# Reading a minibinder's interface with a metallopeptidase family protein

The starting design is a 66-residue minibinder that rests helices 1 and 3 against its target, a metallopeptidase family protein from Chloroflexota (possibly one domain of it). No affinity measurements back what follows: structures and outcomes alike are predictions.

Target sequence: MRKALFEELVREAVADIPEDFRQIMHNVDVHVRRMPTQRQLKKISLSPGQVLLGLYEGIPLTNRENYGMVLPDVVTLFQLPIEQICSTEDEVKKTIQATVIHEVAHFFGITDVELEAWGVA

Starting design: SKELAKLIKALNEIVDRFARGEISKKEAKELLEKAEKEAEKRLVKDAGFKIFKRVLERLKRQYGLQ

Structure prediction before any mutation:
């Protein structure tokens, strides 16, 4: 699908995340790229046959904290990998939401039990 | 998790007020410290305080409030 349509599904998927969980994402933006870079692939250890659907990256603040500008952390979604495992727009939207939740949870050390308590698992 | 979410929301409100210029850096740091102590009391024997601390430390770095 076109990137603009995919980004609309991203906005819808994120808006549907339960409000209590979205508090953790307060200063986290969601971005879209077609594919992961080699640097991004090197940051993680994929098992054979695994694909990278998204990645949480903290933005280094050392050069920017003196400028008075606040930069959010980023969850990047990889459009082509997500589309390849989905058959419908509804499946794409659900996969986007699950990917965002999983990346944020992993970064902040949130367990599956805690995700169930938030109503997102 | 509702308790944890409420405590994190309080952090978000503090950093938003700081970013809007409504409170000083000193005032923001004091409010964050107060919120941390409150969260410790409410979450002390819960994995939730560990999550709260990770969110707090991340917000401090993002806003230059360490």
């Amino acid at each position: 699908m076109r990137k603009a349509l995919f980004e609309e599904l991203v906005r819808e998927a994120v808006a549907d995340i339960p409000e209590d969980f979205r508090q953790i994402m307060h200063n986290v933006d969601v971005h879209v790229r077609r594919m992961p870079t080699q640097r991004q692939l090197k940051k993680i250890s994929l098992s054979p046959g695994q694909v990278l659907l998204g990645l949480y990256e903290g933005i280094p603040l050392t050069n920017r904290e003196n400028y008075g500008m606040v930069l959010p952390d980023v969850v990047t979604l990889f459009q082509l990998p997500i589309e390849q495992i989905c058959s419908t727009e509804d499946e794409v939207k659900k996969t986007i939401q699950a990917t965002v939740i999983h990346e944020v949870a992993h970064f902040f050390g949130i367990t599956d039990v805690e995700l169930e308590a938030w109503g997102v698992a | 998790s509702k308790e944890l979410a409420k405590l994190i929301k309080a952090l978000n409100e503090i950093v938003d007020r700081f970013a809007r210029g409504e409170i000083s850096k000193k005032e923001a740091k004091e409010l964050l410290e107060k919120a941390e102590k409150e969260a410790e009391k409410r979450l002390v024997k819960d994995a939730g305080f560990k999550i709260f601390k990770r969110v707090l430390e991340r917000l401090k770095r993002q806003y230059g409030l360490q």

On binder helix 1, L4, A5, I8 and K9 lie along the target's D20, Q23, I24 and W118, while N12 and D16 hydrogen-bond to target Q23 and H26, respectively. On helix 3, I51, R54, V55 and R58 cover the target's nonpolar F107, F108 and I110. Farther along, binder R58, Q62 and Y63 meet a more polar region around target N27 and D73.

Each mutant is compared with the parent sequence, meaning the best design up to that point. Replacements always refer to the binder.

## Helix 1 and the end of helix 3

What does A5I do in helix 1? Predicted affinity rises. The alanine touches target D20 and W118, whereas the isoleucine lies against D20 and Q23. Some neighboring contacts fade, so the contacts alone do not explain the gain, though the larger side chain may fill the space better. A5I enters the parent sequence.

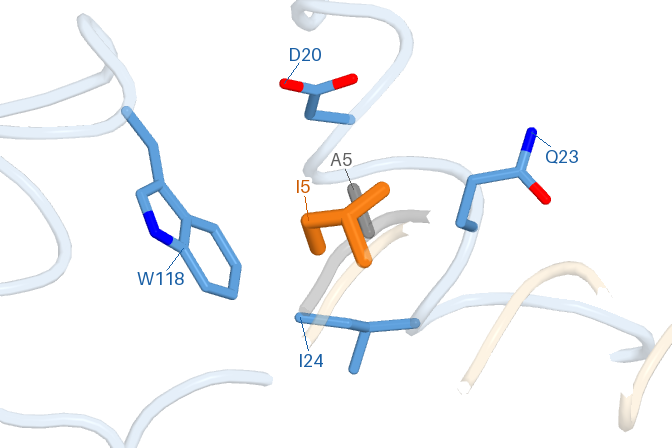
A5I beside target D20, Q23, I24 and W118, with the old side chain gray, the new one orange and target residues blue. These views use one predicted model apiece and draw its polar contacts as dashes; the discussion ignores those that don't recur across predictions.

How does I8N+Q62E fare, with a replacement in each binding helix? Predicted affinity falls sharply, and the mutant cannot be placed reliably on the target. In the parent, I8 touches target Q23, and Q62 hydrogen-bonds to target N27 and D73. Asparagine removes nonpolar surface and glutamate could repel D73, so either might be responsible.

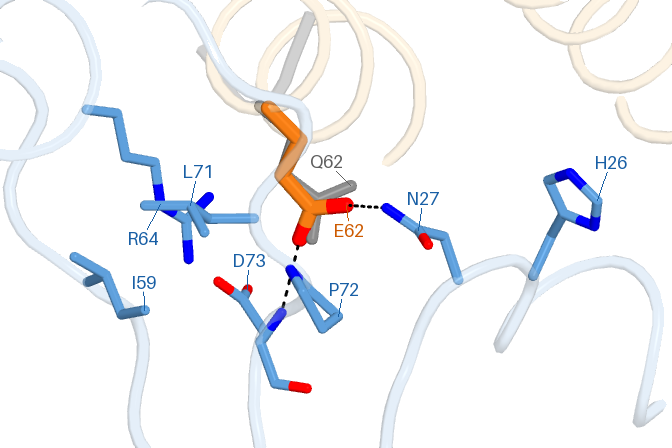
Q62E with target N27, L71, P72 and D73.

And R54G+Q62L, both in helix 3? This pair is expected to hurt. Glycine gives up arginine's hydrogen bond to the target's F107 backbone and only grazes F108. Leucine touches target N27, R64 and P72 but cannot make glutamine's side-chain hydrogen bonds. Both losses are plausible causes, as is glycine's tendency to loosen a helix.

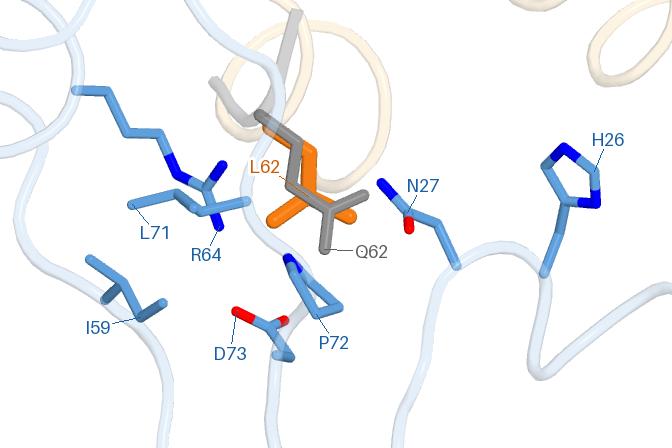
Q62L among target N27, R64, P72 and D73.

What about the neighboring replacements R61M+Q62S? Together they are expected to help. Methionine gives up R61's salt bridge to target D73 and just brushes target I59, while binder R58 now pairs with D73. Serine keeps a hydrogen bond to target N27 and bonds to the backbone of target L71 through both its hydroxyl and its own backbone. This mutant cannot apportion the credit, and both replacements join A5I in the parent sequence.

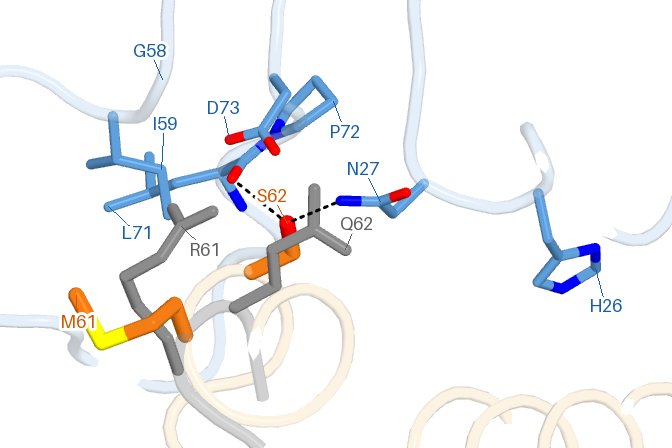
R61M+Q62S near target N27, I59, L71 and D73.

## Helix 3 beside target N27, L71 and D73

What happens with R58Q? Predicted affinity falls. Glutamine still lies against target F107 and F108 and adds a hydrogen bond to the N27 backbone, but being neutral it cannot form the salt bridge with D73. The new bond appears to be a poor exchange for that charge pairing.

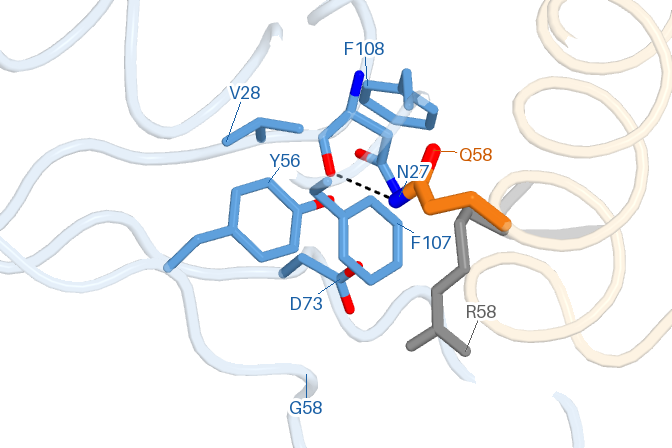
R58Q with target N27, D73, F107 and F108.

Where does S62P+G64Q lead, at the end of helix 3 and in the loop beyond? It is expected to hurt badly. Q64 bonds to the target's Y67 backbone, where glycine had no lasting contact, but P62 loses serine's bonds to target N27 and L71. Proline has neither a hydroxyl nor a backbone NH and distorts helices, making it the likelier, though unproven, culprit.

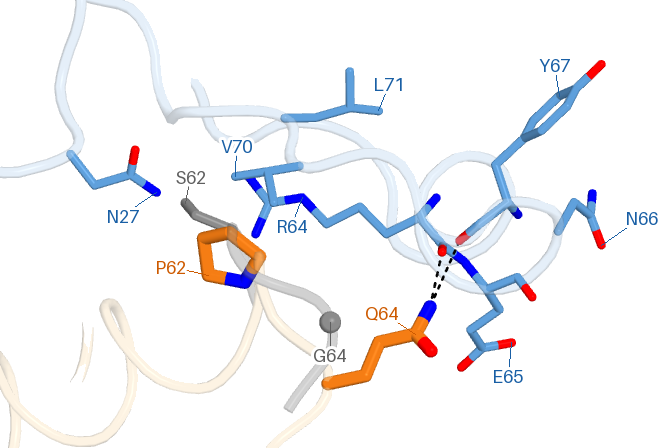
S62P+G64Q near target N27, Y67, V70 and L71.

What if S62Q alone restores the original residue? Predicted affinity drops steeply. Glutamine bonds to target N27 and D73 and keeps the backbone pairing with L71, but serine's side-chain bond to L71 is gone. Binder L59 also leaves target H26 and N27, and binder I8 leaves I24. A short side chain may let the helix sit more snugly. Because M61 is unchanged, this points to serine as the useful part of R61M+Q62S.

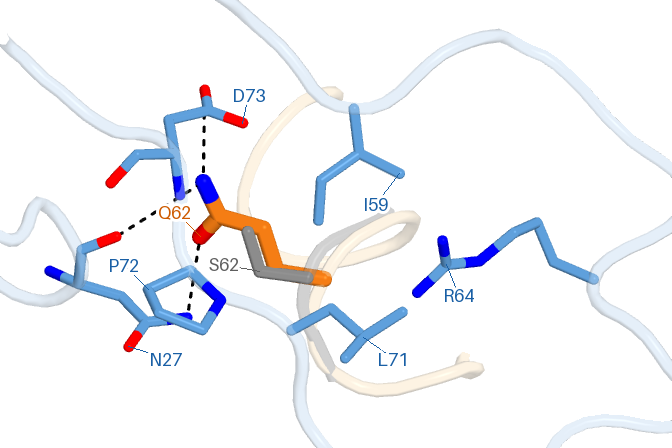
S62Q with target N27, L71, P72 and D73.

## Nonpolar side chains on both helices

How does the design respond to I5A+L59A? The pair is expected to hurt. In the current parent, I5 spans target D20, I24 and W118, while alanine reaches only D20. A59 loses leucine's contact with target H26 and scarcely meets N27. The result agrees with the earlier gain from A5I, but leaves L59's share unknown.

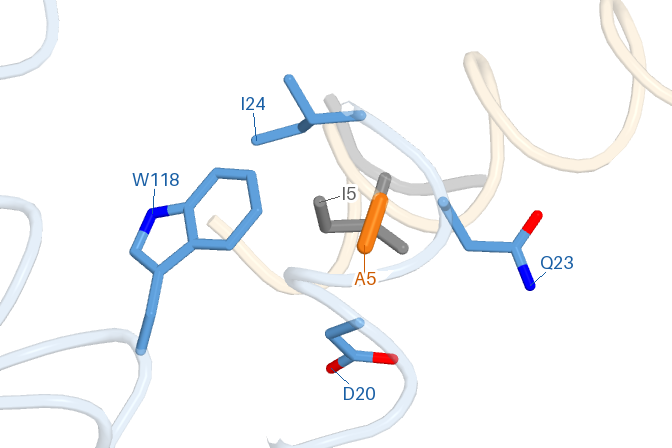
I5A beside target D20, Q23, I24 and W118.

And I5V+A47L, which shrinks one side chain and enlarges another? Predicted affinity falls. Valine keeps target D20 and W118 but loses I24. On helix 3, leucine rests against target E114, which alanine hardly reaches. Valine may be too short, or leucine may suit a charged neighbor poorly; the mutant cannot separate these explanations.

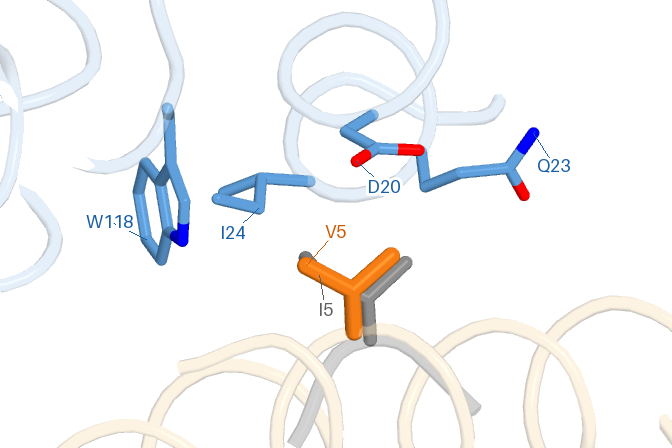
I5V with target D20, I24 and W118.

## Around the target's F108 and its loops

What does R58N bring to helix 3? Predicted affinity declines. Asparagine hydrogen-bonds to target D73 and touches F108, but loses F107 and the salt bridge. It probably lacks both the reach and the charge that let arginine serve these aromatic and acidic neighbors at once.

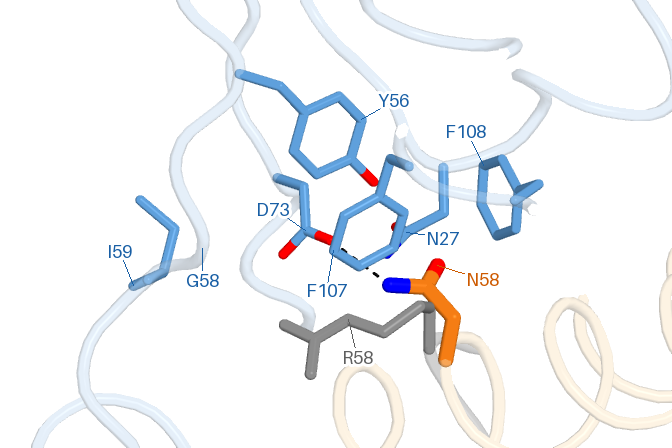
R58N near target D73, F107 and F108.

How does a ring fare there, in R58H? It is expected to hurt greatly. Histidine touches target F108 and bonds to D73 and the N27 backbone, yet it too loses F107 and the salt bridge. Histidine is mostly uncharged at neutral pH, so this fits a preference for positive charge, although the contacts do not explain why it fares worse than glutamine or asparagine.

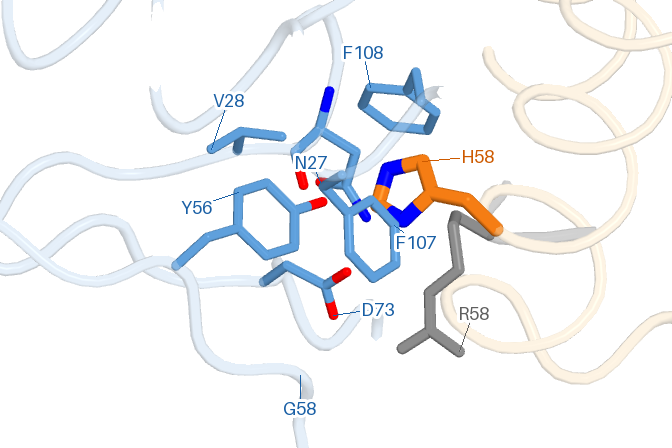
R58H with target N27, D73, F107 and F108.

What follows from D16H+I51R, in helices 1 and 3? Predicted affinity plunges, and no trustworthy bound arrangement emerges. The parent's D16 hydrogen-bonds to target H26, and its I51 rests against target I110. Histidine may be a poorer partner for H26, and arginine would bring charge to a nonpolar contact, but neither is tested alone.

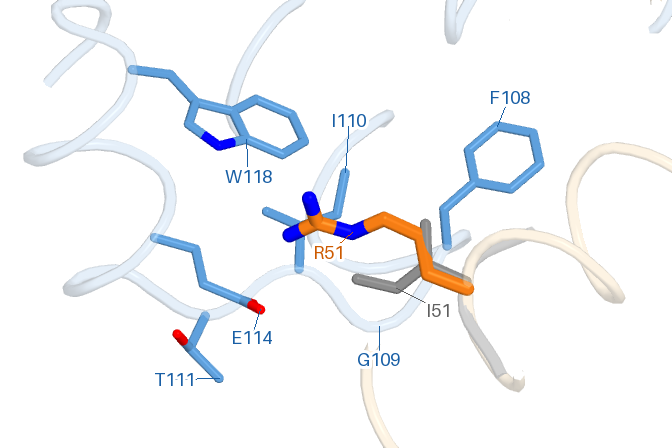
I51R laid onto the parent's pose, near target F108, I110, E114 and W118.

What about Y63N+G64N, where helix 3 gives way to the loop? These replacements are expected to hurt. Tyrosine lies against target V70, whereas N63 only skims V70 and N27. N64 makes a faint contact with target G68, where glycine offered nothing steady. Losing the aromatic surface is a reasonable explanation, though losing glycine's flexibility could also matter.

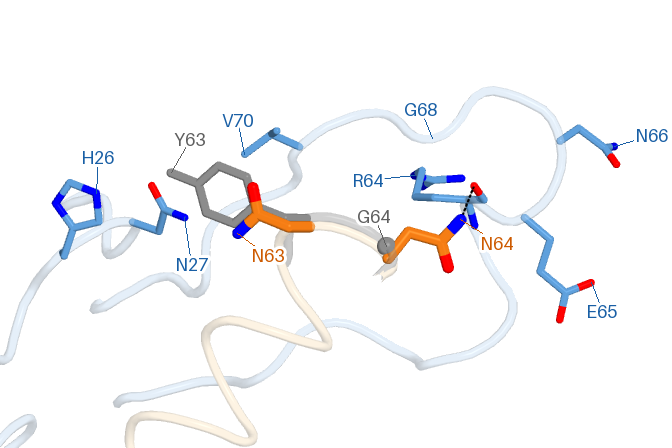
Y63N+G64N near target N27, G68 and V70.

## Polar contacts and their neighbors

How does K9R+S62F turn out? Predicted affinity falls a long way. On helix 1, R9 keeps lysine's contact with target Q23 and adds salt bridges to E19 and D20. F62 touches target N27 and P72 but forfeits serine's hydrogen bonds, and binder L59 loses target H26 and N27. The bulky ring is the likelier cause, given the effect of S62Q alone.

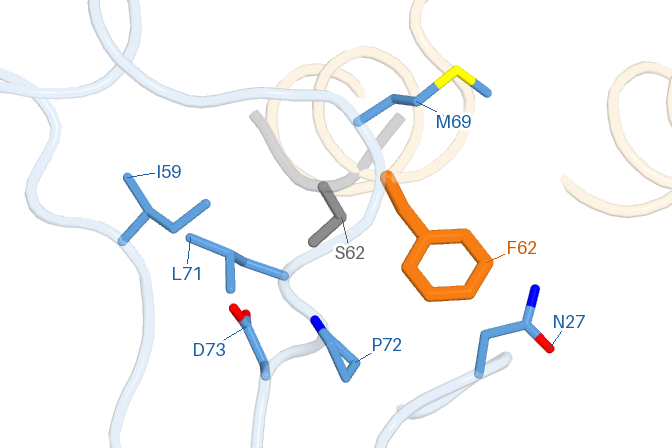
S62F among target N27, L71, P72 and D73.

What comes of a serine in each binding helix, D16S+V55S? The mutant is expected to hurt severely. S16 loses aspartate's hydrogen bond to target H26, and S55 retains little of valine's contact with target F108. Binder R58 also loses its salt bridge to D73. Serine may be too short at 16, too polar at 55, or both.

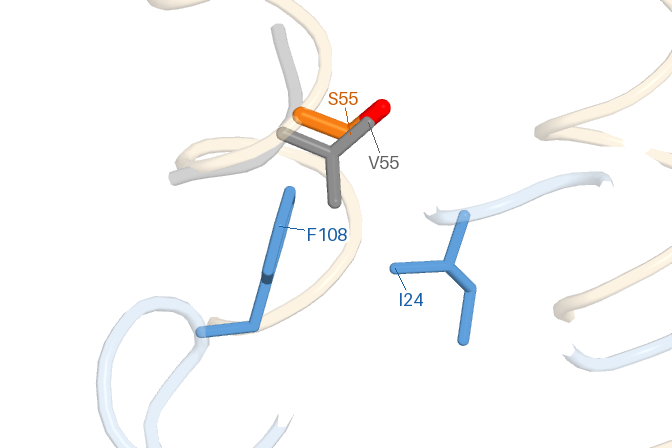
V55S beside target I24 and F108.

What happens when two earlier replacements meet in L59A+S62Q? Predicted affinity falls. A59 no longer holds target H26 or N27. Q62 keeps the backbone pairing with target L71 and bonds to D73, but lacks serine's bond to N27 and its side-chain bond to L71. The penalty is milder than for S62Q alone, perhaps because alanine makes room for glutamine, so the value of L59 may depend on its neighbors.

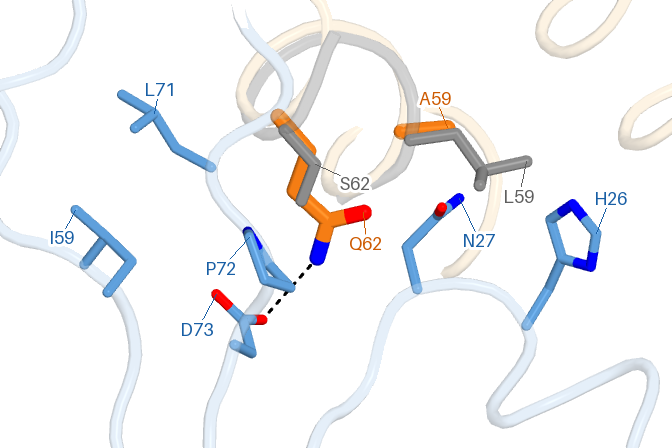
L59A+S62Q with target H26, N27, L71 and D73.

And K9Q+R54K, in helices 1 and 3? Predicted affinity stays about level, and the parent sequence is kept. Q9 touches target Q23 as lysine does, and K54 lies against target F107 and F108 as arginine does. These positions seem to tolerate other long side chains that preserve the contacts.

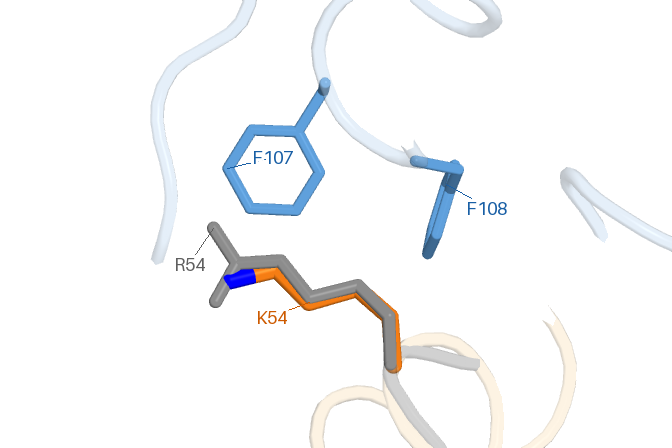
R54K against target F107 and F108.

## The whole interface

The best design overall is A5I+R61M+Q62S. Its predicted affinity is far above that of the starting design, and its interface is modelled with confidence.

Final sequence: SKELIKLIKALNEIVDRFARGEISKKEAKELLEKAEKEAEKRLVKDAGFKIFKRVLERLKMSYGLQ

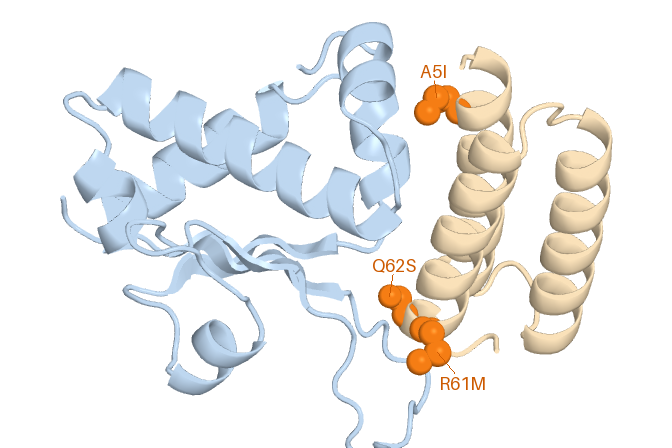
The final complex, with the target pale blue, the binder pale orange and side chains that differ from the start as orange spheres.

The clearest evidence concerns binder positions 5, 58 and 62. The predictions favor isoleucine at 5, large enough to span target D20, I24 and W118. At 58 they favor arginine, which lies across target F107 and F108 while pairing with D73. At 62 they favor serine, a small hydrogen-bonding residue beside target N27 and the L71 backbone. M61 is carried along without evidence of a benefit of its own.

More tentatively, since they were replaced only in pairs, the predictions favor nonpolar binder residues at I8 (against target Q23 and I24), I51 (against I110) and V55 (against F108), an aromatic Y63 against target V70, and D16 as a partner for target H26. Binder L4 and N12 also contact the target but are untested, while positions 9 and 54 appear to allow some variation.

The predictions argue against shrinking position 5, removing the charge at 58, placing a larger residue or proline at 62, and making the nonpolar contacts polar. New hydrogen bonds or salt bridges are not enough in themselves, since several mutants gain them and still lose predicted affinity.